# Reading a Nanobody Interface Residue by Residue: A Zinc Peptidase Example

The most distinctive feature of this site is an aspartate in a short, exposed loop, which the starting binder approaches with several neighbouring residues, one of them a lysine. It belongs to the target, a predicted zinc peptidase from Eubacteriales. The binder is a nanobody, a single antibody domain that makes contact through three loops, CDR1, CDR2 and CDR3. Every structure and every outcome below was computed from modelled interfaces; nothing was measured.

Target sequence: MIDSVGIYRKAEELIDRCDTRDAAQIAREIGIKVLYHDFDTLLGLYTYRWRNRIIILNDGLSYHTEQLVTAHEIGHDRLHRALAQNNEFKEFGLLNIKDITEYEANAFAAHLLLSNDEVLNLIRQVNDLSKAAQLLCVNPNLLLIKVREMNKLGYEIPLSVEYDRDFFNNMPEFI

Starting nanobody: DVQLVESGGGLVQPGGSLRLSCAASESITSKYTMAWYRQGPGEQRELVAVINGAGGTNYADSVKGRFTISRDNAKNMVYLLMSNLRPEDTAVYYCNRIFWGPWGQGTQVTVSS

Structure prediction before any mutation:
Amino acid sequence: MIDSVGIYRKAEELIDRCDTRDAAQIAREIGIKVLYHDFDTLLGLYTYRWRNRIIILNDGLSYHTEQLVTAHEIGHDRLHRALAQNNEFKEFGLLNIKDITEYEANAFAAHLLLSNDEVLNLIRQVNDLSKAAQLLCVNPNLLLIKVREMNKLGYEIPLSVEYDRDFFNNMPEFI
Amino acid sequence: DVQLVESGGGLVQPGGSLRLSCAASESITSKYTMAWYRQGPGEQRELVAVINGAGGTNYADSVKGRFTISRDNAKNMVYLLMSNLRPEDTAVYYCNRIFWGPWGQGTQVTVSS
């Protein structure tokens, strides 16, 4: 019951509006307050309270992790804002795929951070998803989600991801 | 059709520095992965550094710690700051979107004592 086309369109709308794939810049431009806190284990959270759209990030994240968590929380802002009203989406690990709302936010993040034409072109040239992820400077499991979602949009990308078969095989059945 | 123009090359002594520039004719640097490549005489073109649309970077092992890729999205510019240059860095340097077809003229970097 995932609206793969709708999620893709919402991410592309923000990229078009902001003229960037930088998640931190997008958050600022669409009016999300981004704060930092020294969390013990939490990577970040999204909440909507008092008409404020708020992302709080762990202040110890690497650049790449911060972009991924931020893109994921923007996903909650665009897809799940009502569920975050006086509540929180907390992220204790990257790329949780067993909860439908978490998978939807990950799919949104994948579209925000990765271009369809670049992913397609790169996979055709290197034919190795792990190497492709390194060249695109993204988490390889995010690239797996991106490719799965691109295939739901009508792309026909074969996947050969030997070392991460557990992640791929455990993706939810709610295509 | 996006045009990419490389500049800033030249002759430099070992240990020296150069800053290469890449001017894009359209706003592409904020949304697409841009890359610097190089090609030495009789060699295949090799990837040197990348910067993705979100600003994340990666480097070939041979240049890590010595080269820095950066961009100015407002000016549609990508830069490569090359430090501690070695004779092995001698090549024509090209800028492009990663794995994208048409190539510019490039800019020659020669490292010689």

Residues are numbered sequentially along each chain. The aspartate is the target's Asp19, followed by Thr20, Arg21 and Asp22. Nearby helices supply Tyr63 and Gln67, the acidic pair Asp117 and Glu118, and a greasier area around Leu122 and Leu135. In the starting model, the binder's CDR1 lay over the Asp19 loop and Glu118, CDR2 lay near Tyr63 and the stretch from Gln134 to Cys137, and CDR3 reached Asp117, Glu118 and the leucines.

Each step below made one or two substitutions in the parent, meaning the best-ranked design so far. A substitution was carried forward only if the new design ranked higher.

Step 1. The first substitution was threonine 29 to valine, in CDR1. Thr29 had no steady contact with the target, so this exchanged a polar side chain for a similarly sized nonpolar one beside the interface. The variant ranked higher than the starting design and became the parent. Val29 made no steady contact either. The differences were in its neighbours: the binder's Tyr32 now packed on the target's Ser115, and its Ala54 on Gln67. Small shifts in the loops may have contributed, but the contacts do not show how residue 29 would have caused them.

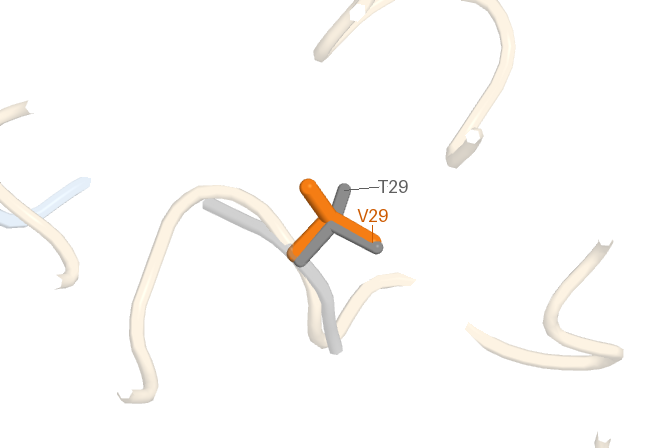
Threonine 29 to valine, with the old side chain in gray and the new one in orange; target residues are coloured blue in these close-ups, but none lies near enough to be drawn here. In every panel, a dashed line is a polar contact in that particular model; the description keeps to bonds found in a majority of the models.

Step 2. Next came alanine 54 to glycine, in CDR2. In the parent, Ala54 made a backbone hydrogen bond to the target's Tyr63 and rested its methyl group against Gln67. The variant ranked lower, and the parent was kept. Gly54 retained the backbone bond but lost the packing on Gln67, and the binder's Lys31 also lost its packing on Ile15. Glycine has no side chain with which to cover Gln67, which probably accounts for part of the predicted loss.

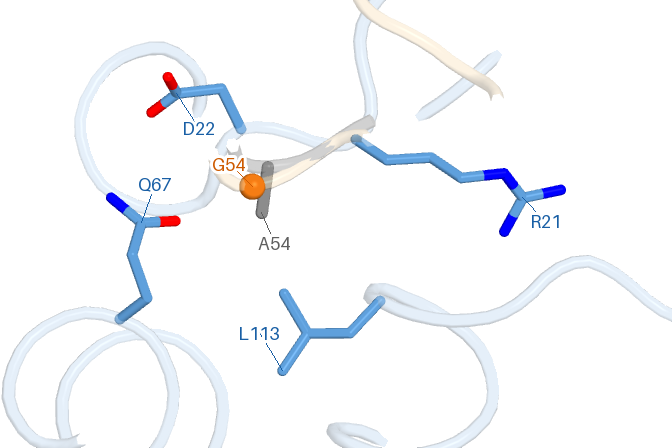
Alanine 54 to glycine, with Arg21, Asp22, Gln67 and Leu113 of the target.

Step 3. Two positions further along CDR2, the substitution was glycine 56 to alanine. Gly56 had only grazed the target's Tyr63, His64 and Cys137. The new design ranked higher and replaced the parent. Ala56 packed on Tyr63, and the binder's Asn52 gained packing on Cys137. The likely reason is modest: a methyl group gave the tyrosine a small nonpolar surface to rest against, where glycine had offered none.

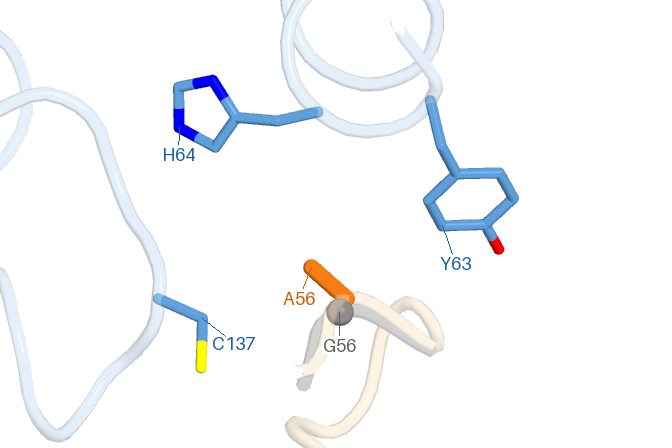
Glycine 56 to alanine, with Tyr63, His64 and Cys137 of the target.

Step 4. The substitution here was tyrosine 32 to phenylalanine, in CDR1, which removes a hydroxyl group and leaves the aromatic ring. Tyr32 packed on the target's Ser115 and Glu118. The variant ranked level with the parent, which therefore stayed in place. Phe32 still packed on Glu118 but no longer on Ser115. By inference, the hydroxyl contributed little to predicted binding, and the ring did most of this residue's work.

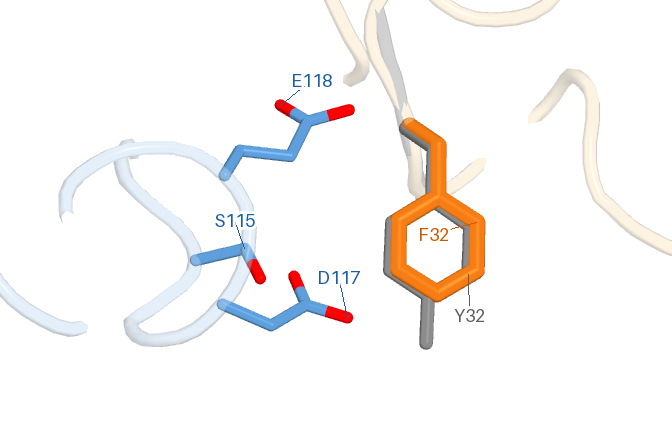
Tyrosine 32 to phenylalanine, with Ser115, Asp117 and Glu118 of the target.

Step 5. Two substitutions were made together: alanine 54 to arginine in CDR2 and phenylalanine 99 to serine in CDR3. Ala54 had its backbone bond to Tyr63 and its packing on Gln67. Phe99 made a backbone hydrogen bond to Asn121 and packed on Leu122, Gln125, Val126 and Leu135. The pair ranked far lower, and the parent was retained. Arg54 reached Leu113, packing on it and bonding to its backbone, but the backbone bond to Tyr63 was gone. Ser99 kept some packing, on Asn121 and Leu122, and bonded to Gln125. Arginine is far bulkier than alanine and may have disturbed the fit of CDR2, but the pair does not show which substitution cost more.

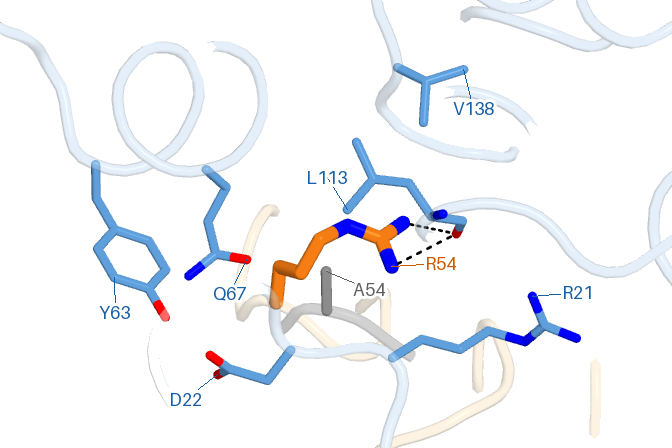
Alanine 54 to arginine, with Arg21, Asp22, Tyr63, Gln67, Leu113 and Val138 of the target.

Step 6. This step changed two neighbours in CDR1, lysine 31 to glutamate and tyrosine 32 to aspartate. Lys31 formed a salt bridge with Asp19, packed on Ile15, Asp19 and Thr20, and made a backbone hydrogen bond to Arg21. Tyr32 packed on Ser115 and Glu118. The double variant ranked far lower and was set aside. Its model was too uncertain for any new contacts to be read from it. Both substitutions brought negative charge towards acidic target residues, Asp19 and Glu118, so repulsion is a reasonable inference, although the two effects cannot be separated here.

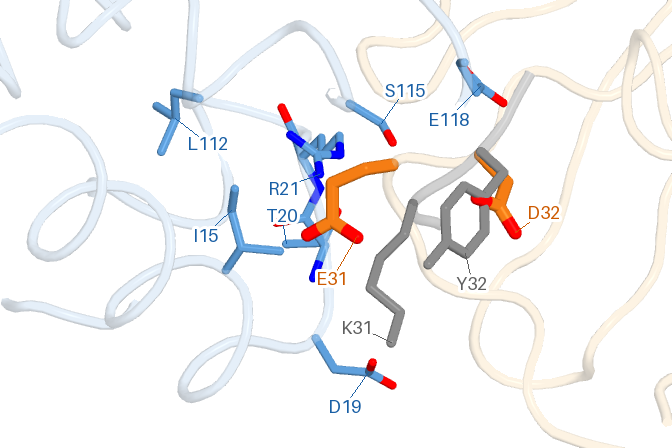
Lysine 31 to glutamate and tyrosine 32 to aspartate, laid onto the earlier design's pose, with Ile15, Asp19, Thr20, Arg21, Leu112, Ser115 and Glu118 of the target.

Step 7. In CDR2, alanine 54 became proline and glycine 55 became asparagine. Ala54 had the contacts already described with Tyr63 and Gln67, while Gly55 only brushed Tyr63. This pair ranked far lower, leaving the parent unchanged. On paper the new residues did well: Pro54 kept the old contacts and added packing on Leu113, and Asn55 hydrogen-bonded to Asp22 and packed on Tyr63. Elsewhere, Ala56 lost its packing on Tyr63 and Ile98 its packing on Leu122. Those losses seem too small to explain so large a predicted drop, and the cause remains open.

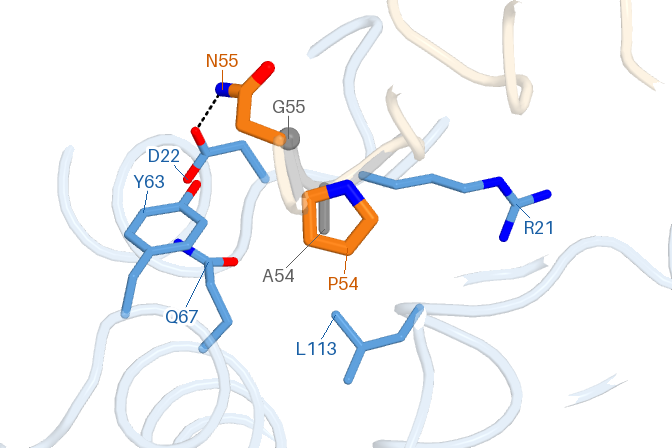
Alanine 54 to proline and glycine 55 to asparagine, with Arg21, Asp22, Tyr63, Gln67 and Leu113 of the target.

Step 8. Alanine 54 to glycine returned, now joined by threonine 33 to leucine in CDR1. Thr33 hydrogen-bonded to the target's Glu118 through both its backbone and its side chain. The combination ranked far lower, and the parent stood. Leu33 kept the backbone bond and packed on Leu136, but it could not replace the side-chain bond. Gly54 again lost Gln67. Around them, Tyr32 lost Ser115, Ala56 lost Tyr63, and Arg97 lost its salt bridge with Asp117, while Arg71 gained one with Asp22. Glycine 54 alone had cost less in step 2, on an earlier parent, so leucine 33 may have added to the damage; a nonpolar side chain leaves the polar Glu118 without a partner.

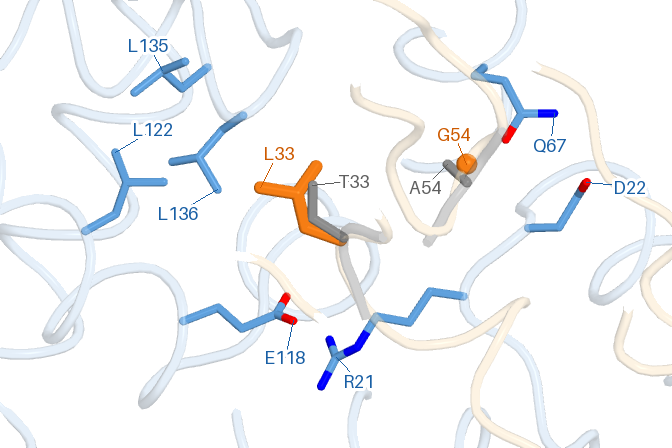
Alanine 54 to glycine and threonine 33 to leucine, with Arg21, Asp22, Gln67, Glu118, Leu122, Leu135 and Leu136 of the target.

Step 9. Lysine 31 to glutamate was now tried alone. The lysine's contacts were those of step 6, centred on the salt bridge with Asp19. The variant ranked lower, though not by the wide margin of the earlier pair, and it was not carried forward. Glu31 found a new partner, forming a salt bridge with Arg21. Its neighbours fared worse: Ser27 lost its hydrogen bond to Asp19, and Ser30 lost its packing on Thr20 and its backbone bond with Arg21. Placing a negative charge near Asp19 probably weakened this corner, and the bridge to Arg21 did not make up for it.

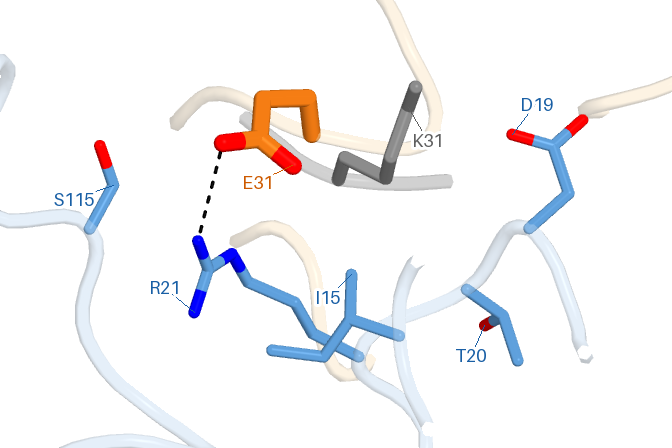
Lysine 31 to glutamate, with Ile15, Asp19, Thr20, Arg21 and Ser115 of the target.

Step 10. At the start of CDR2, the substitution was valine 50 to aspartate. Val50 lay close to the target's Leu135 and Cys137 but made only slight contact. The variant ranked far lower, and the parent was kept. No dependable model of the new contacts was available. The probable reason is polarity: a charged side chain is poorly suited to a setting that includes a leucine and a cysteine.

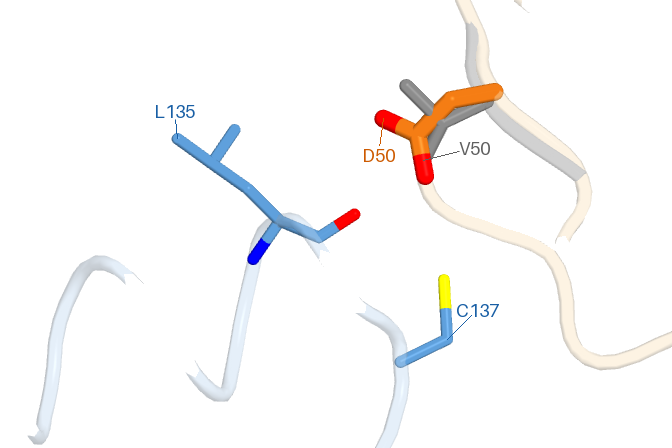
Valine 50 to aspartate, laid onto the earlier design's pose, with Leu135 and Cys137 of the target.

Step 11. Glycine 53 to arginine came next, also in CDR2. Gly53 sat close beside Thr20, Arg21 and Asp22 of the target, with little real contact. This design ranked far lower and was dropped. Its predicted placement was too doubtful to interpret contact by contact. Size offers the simplest inference, since a long arginine side chain had to fit where there had been none.

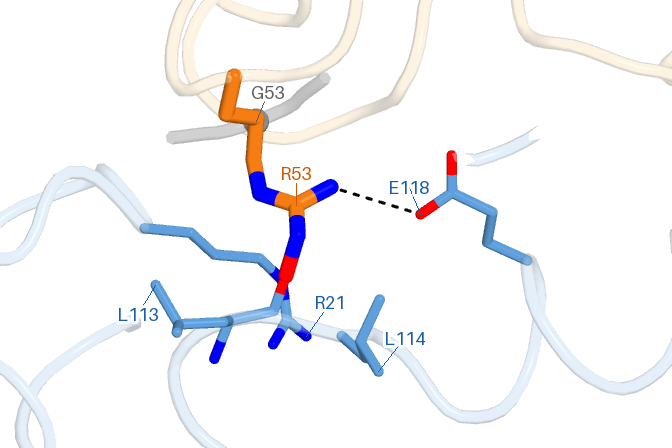
Glycine 53 to arginine, with Arg21, Leu113, Leu114 and Glu118 of the target.

Step 12. Two CDR1 substitutions were combined, serine 30 to tyrosine and threonine 33 to isoleucine. Ser30 hydrogen-bonded to the backbone of Asp19, packed on Thr20 and shared a backbone bond with Arg21. Thr33 held Glu118 through its backbone and side chain. The pair ranked far lower, so the parent remained. Again the model was not reliable enough to show what replaced these contacts. Tyrosine is much larger than serine, and isoleucine cannot hydrogen-bond through its side chain; either change could have contributed.

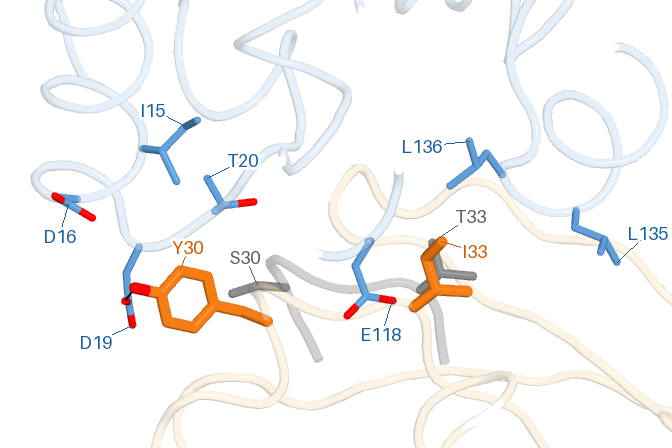
Serine 30 to tyrosine and threonine 33 to isoleucine, with Ile15, Asp16, Asp19, Thr20, Glu118, Leu135 and Leu136 of the target.

Step 13. Both substitutions here enlarged CDR2: glycine 53 to glutamine and alanine 56 to leucine. Gly53 lay near the Thr20 to Asp22 loop, and Ala56 packed on Tyr63. The result ranked far lower and was not adopted. Yet Gln53 packed on Arg21 and hydrogen-bonded to Ser115, and Leu56 spread over Tyr63, His64 and Gln67. The only listed loss was Lys31's packing on Ile15. More contact did not mean better predicted binding. The added bulk may have strained the fit, but the contacts do not show this directly.

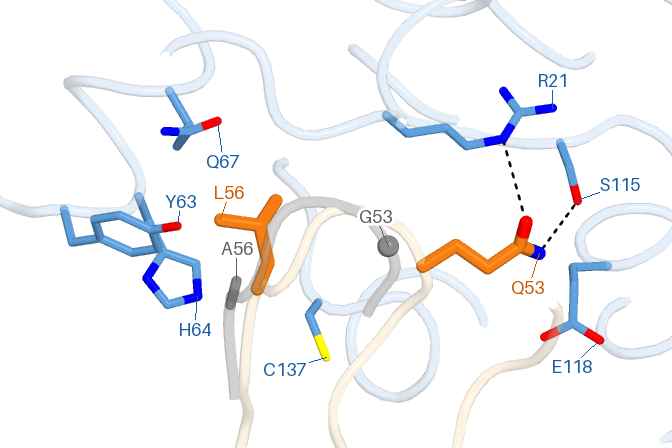
Alanine 56 to leucine and glycine 53 to glutamine, with Arg21, Tyr63, His64, Gln67, Ser115, Glu118 and Cys137 of the target.

Step 14. Serine 30 to threonine added one methyl group to a CDR1 residue that bonded to the backbone of Asp19, packed on Thr20 and paired with Arg21 through its backbone. The variant and the parent ranked about equally, and the parent was kept. Thr30 preserved all of those contacts, while nearby Tyr32 lost its packing on Ser115. Threonine keeps serine's hydroxyl and is only slightly larger, which fits the neutral result.

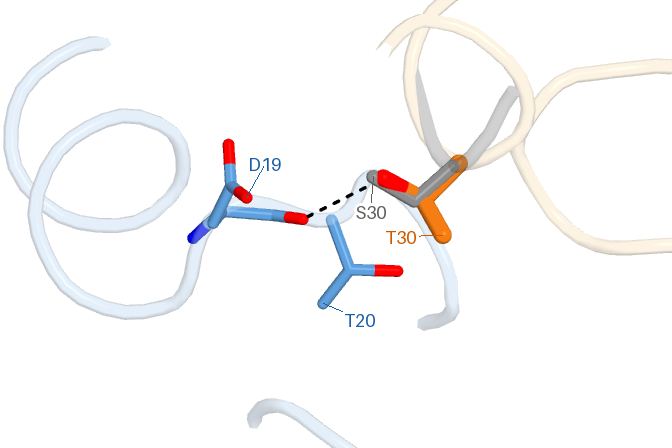
Serine 30 to threonine, with Asp19 and Thr20 of the target.

Step 15. Tyrosine 32 was changed again, this time to serine. The parent's tyrosine packed on Ser115 and Glu118. The serine variant ranked lower and went no further. Ser32 scarcely met Glu118, and the disturbance spread: Ser27 lost its bond to Asp19, and Ser30 lost Thr20 and its backbone bond with Arg21. Set beside the neutral phenylalanine of step 4, this suggests that the aromatic ring matters here, since serine is too small to cover the same surface.

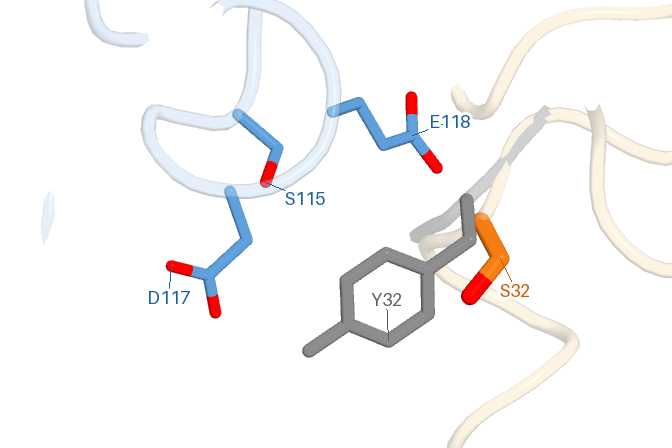
Tyrosine 32 to serine, with Ser115, Asp117 and Glu118 of the target.

Step 16. In CDR3, phenylalanine 99 became lysine and tryptophan 100 became glycine. Phe99 made its backbone bond to Asn121 and packed on Leu122, Gln125, Val126 and Leu135. Trp100 merely skimmed Asp117 and Asn121. The double variant ranked higher and became the new parent. Lys99 formed a salt bridge with Asp117, packed on Asp117 and Asn121, and made a backbone hydrogen bond to Gln125. Gly100 had no steady contact, and Arg97 gave up its own salt bridge with Asp117. A positive charge beside Asp117 is a plausible source of the predicted gain, but the share due to glycine 100 is unknown.

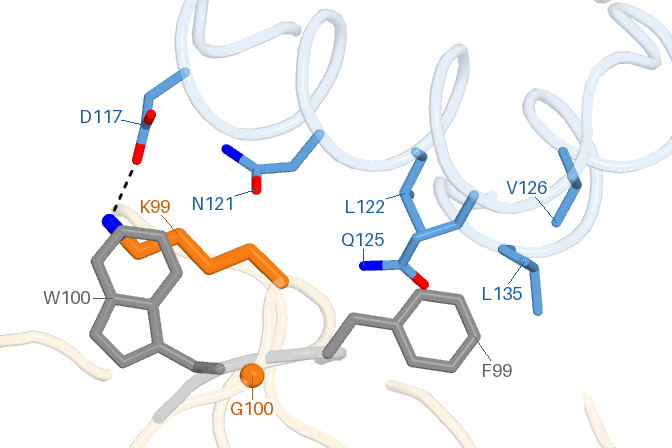
Phenylalanine 99 to lysine and tryptophan 100 to glycine, with Asp117, Asn121, Leu122, Gln125, Val126 and Leu135 of the target.

Step 17. The last step paired lysine 31 to tyrosine in CDR1 with asparagine 58 to threonine in CDR2. Lys31 held Asp19 by its salt bridge, and Asn58 hydrogen-bonded through its side chain to the backbone of Gln134. The pair ranked far lower, and the parent was unchanged. The new contacts could not be modelled with confidence. Tyrosine lacks the positive charge that paired with Asp19, a likely part of the loss, though the contribution of threonine 58 cannot be isolated.

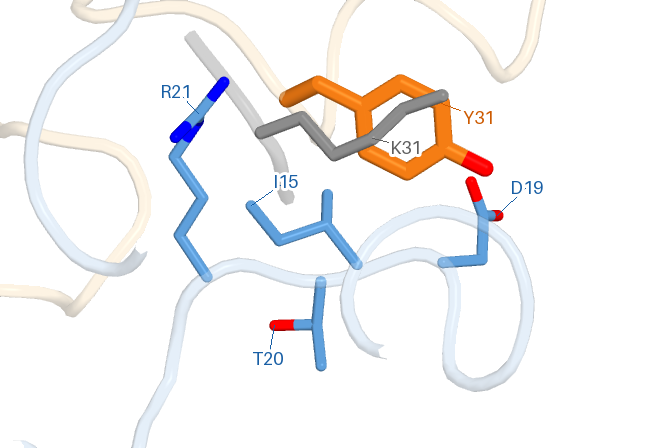
Lysine 31 to tyrosine, laid onto the earlier design's pose, with Ile15, Asp19, Thr20 and Arg21 of the target.

The best design overall was therefore the one reached in step 16. It carries valine 29, alanine 56, lysine 99 and glycine 100, and it ranked far higher than the starting nanobody in the predictions.

Final design: DVQLVESGGGLVQPGGSLRLSCAASESIVSKYTMAWYRQGPGEQRELVAVINGAGATNYADSVKGRFTISRDNAKNMVYLLMSNLRPEDTAVYYCNRIKGGPWGQGTQVTVSS

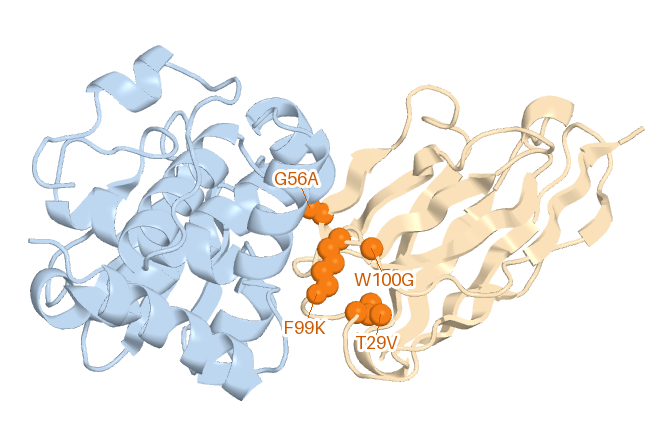
The whole final complex, with the target in pale blue, the binder in pale orange, and the side chains that differ from the start as orange spheres.

What does this target want from a binder? At the Asp19 loop, the predictions favor a positive charge at position 31: glutamate alone ranked lower, and tyrosine failed in company with another change. Position 30 suits a small hydroxyl residue, serine or threonine. Position 32 needs an aromatic ring, with or without its hydroxyl. Threonine 33, bonded to Glu118, is best kept, although its nonpolar replacements were tested only in pairs.

In CDR2, small residues are favored. Alanine at 54 outranked glycine, and larger residues there appeared only in pairs that ranked far lower. Alanine at 56 suited Tyr63, while leucine did poorly alongside glutamine 53. Glycine 53 should stay small, valine 50 should stay uncharged, and asparagine 58 is worth keeping for its bond to Gln134, though its replacement was never tested alone. In CDR3, lysine 99 offers Asp117 an opposite charge, with the caution that it arrived together with glycine 100.

The things to avoid follow from this: negative charge facing Asp19 or Glu118, charge beside Leu135 and Cys137, and bulk in the tight parts of CDR2. Extra contacts are not a sufficient guide either, since several variants gained them and still ranked far lower. These are preferences of the predictions, and only experiment can show whether any of these designs binds.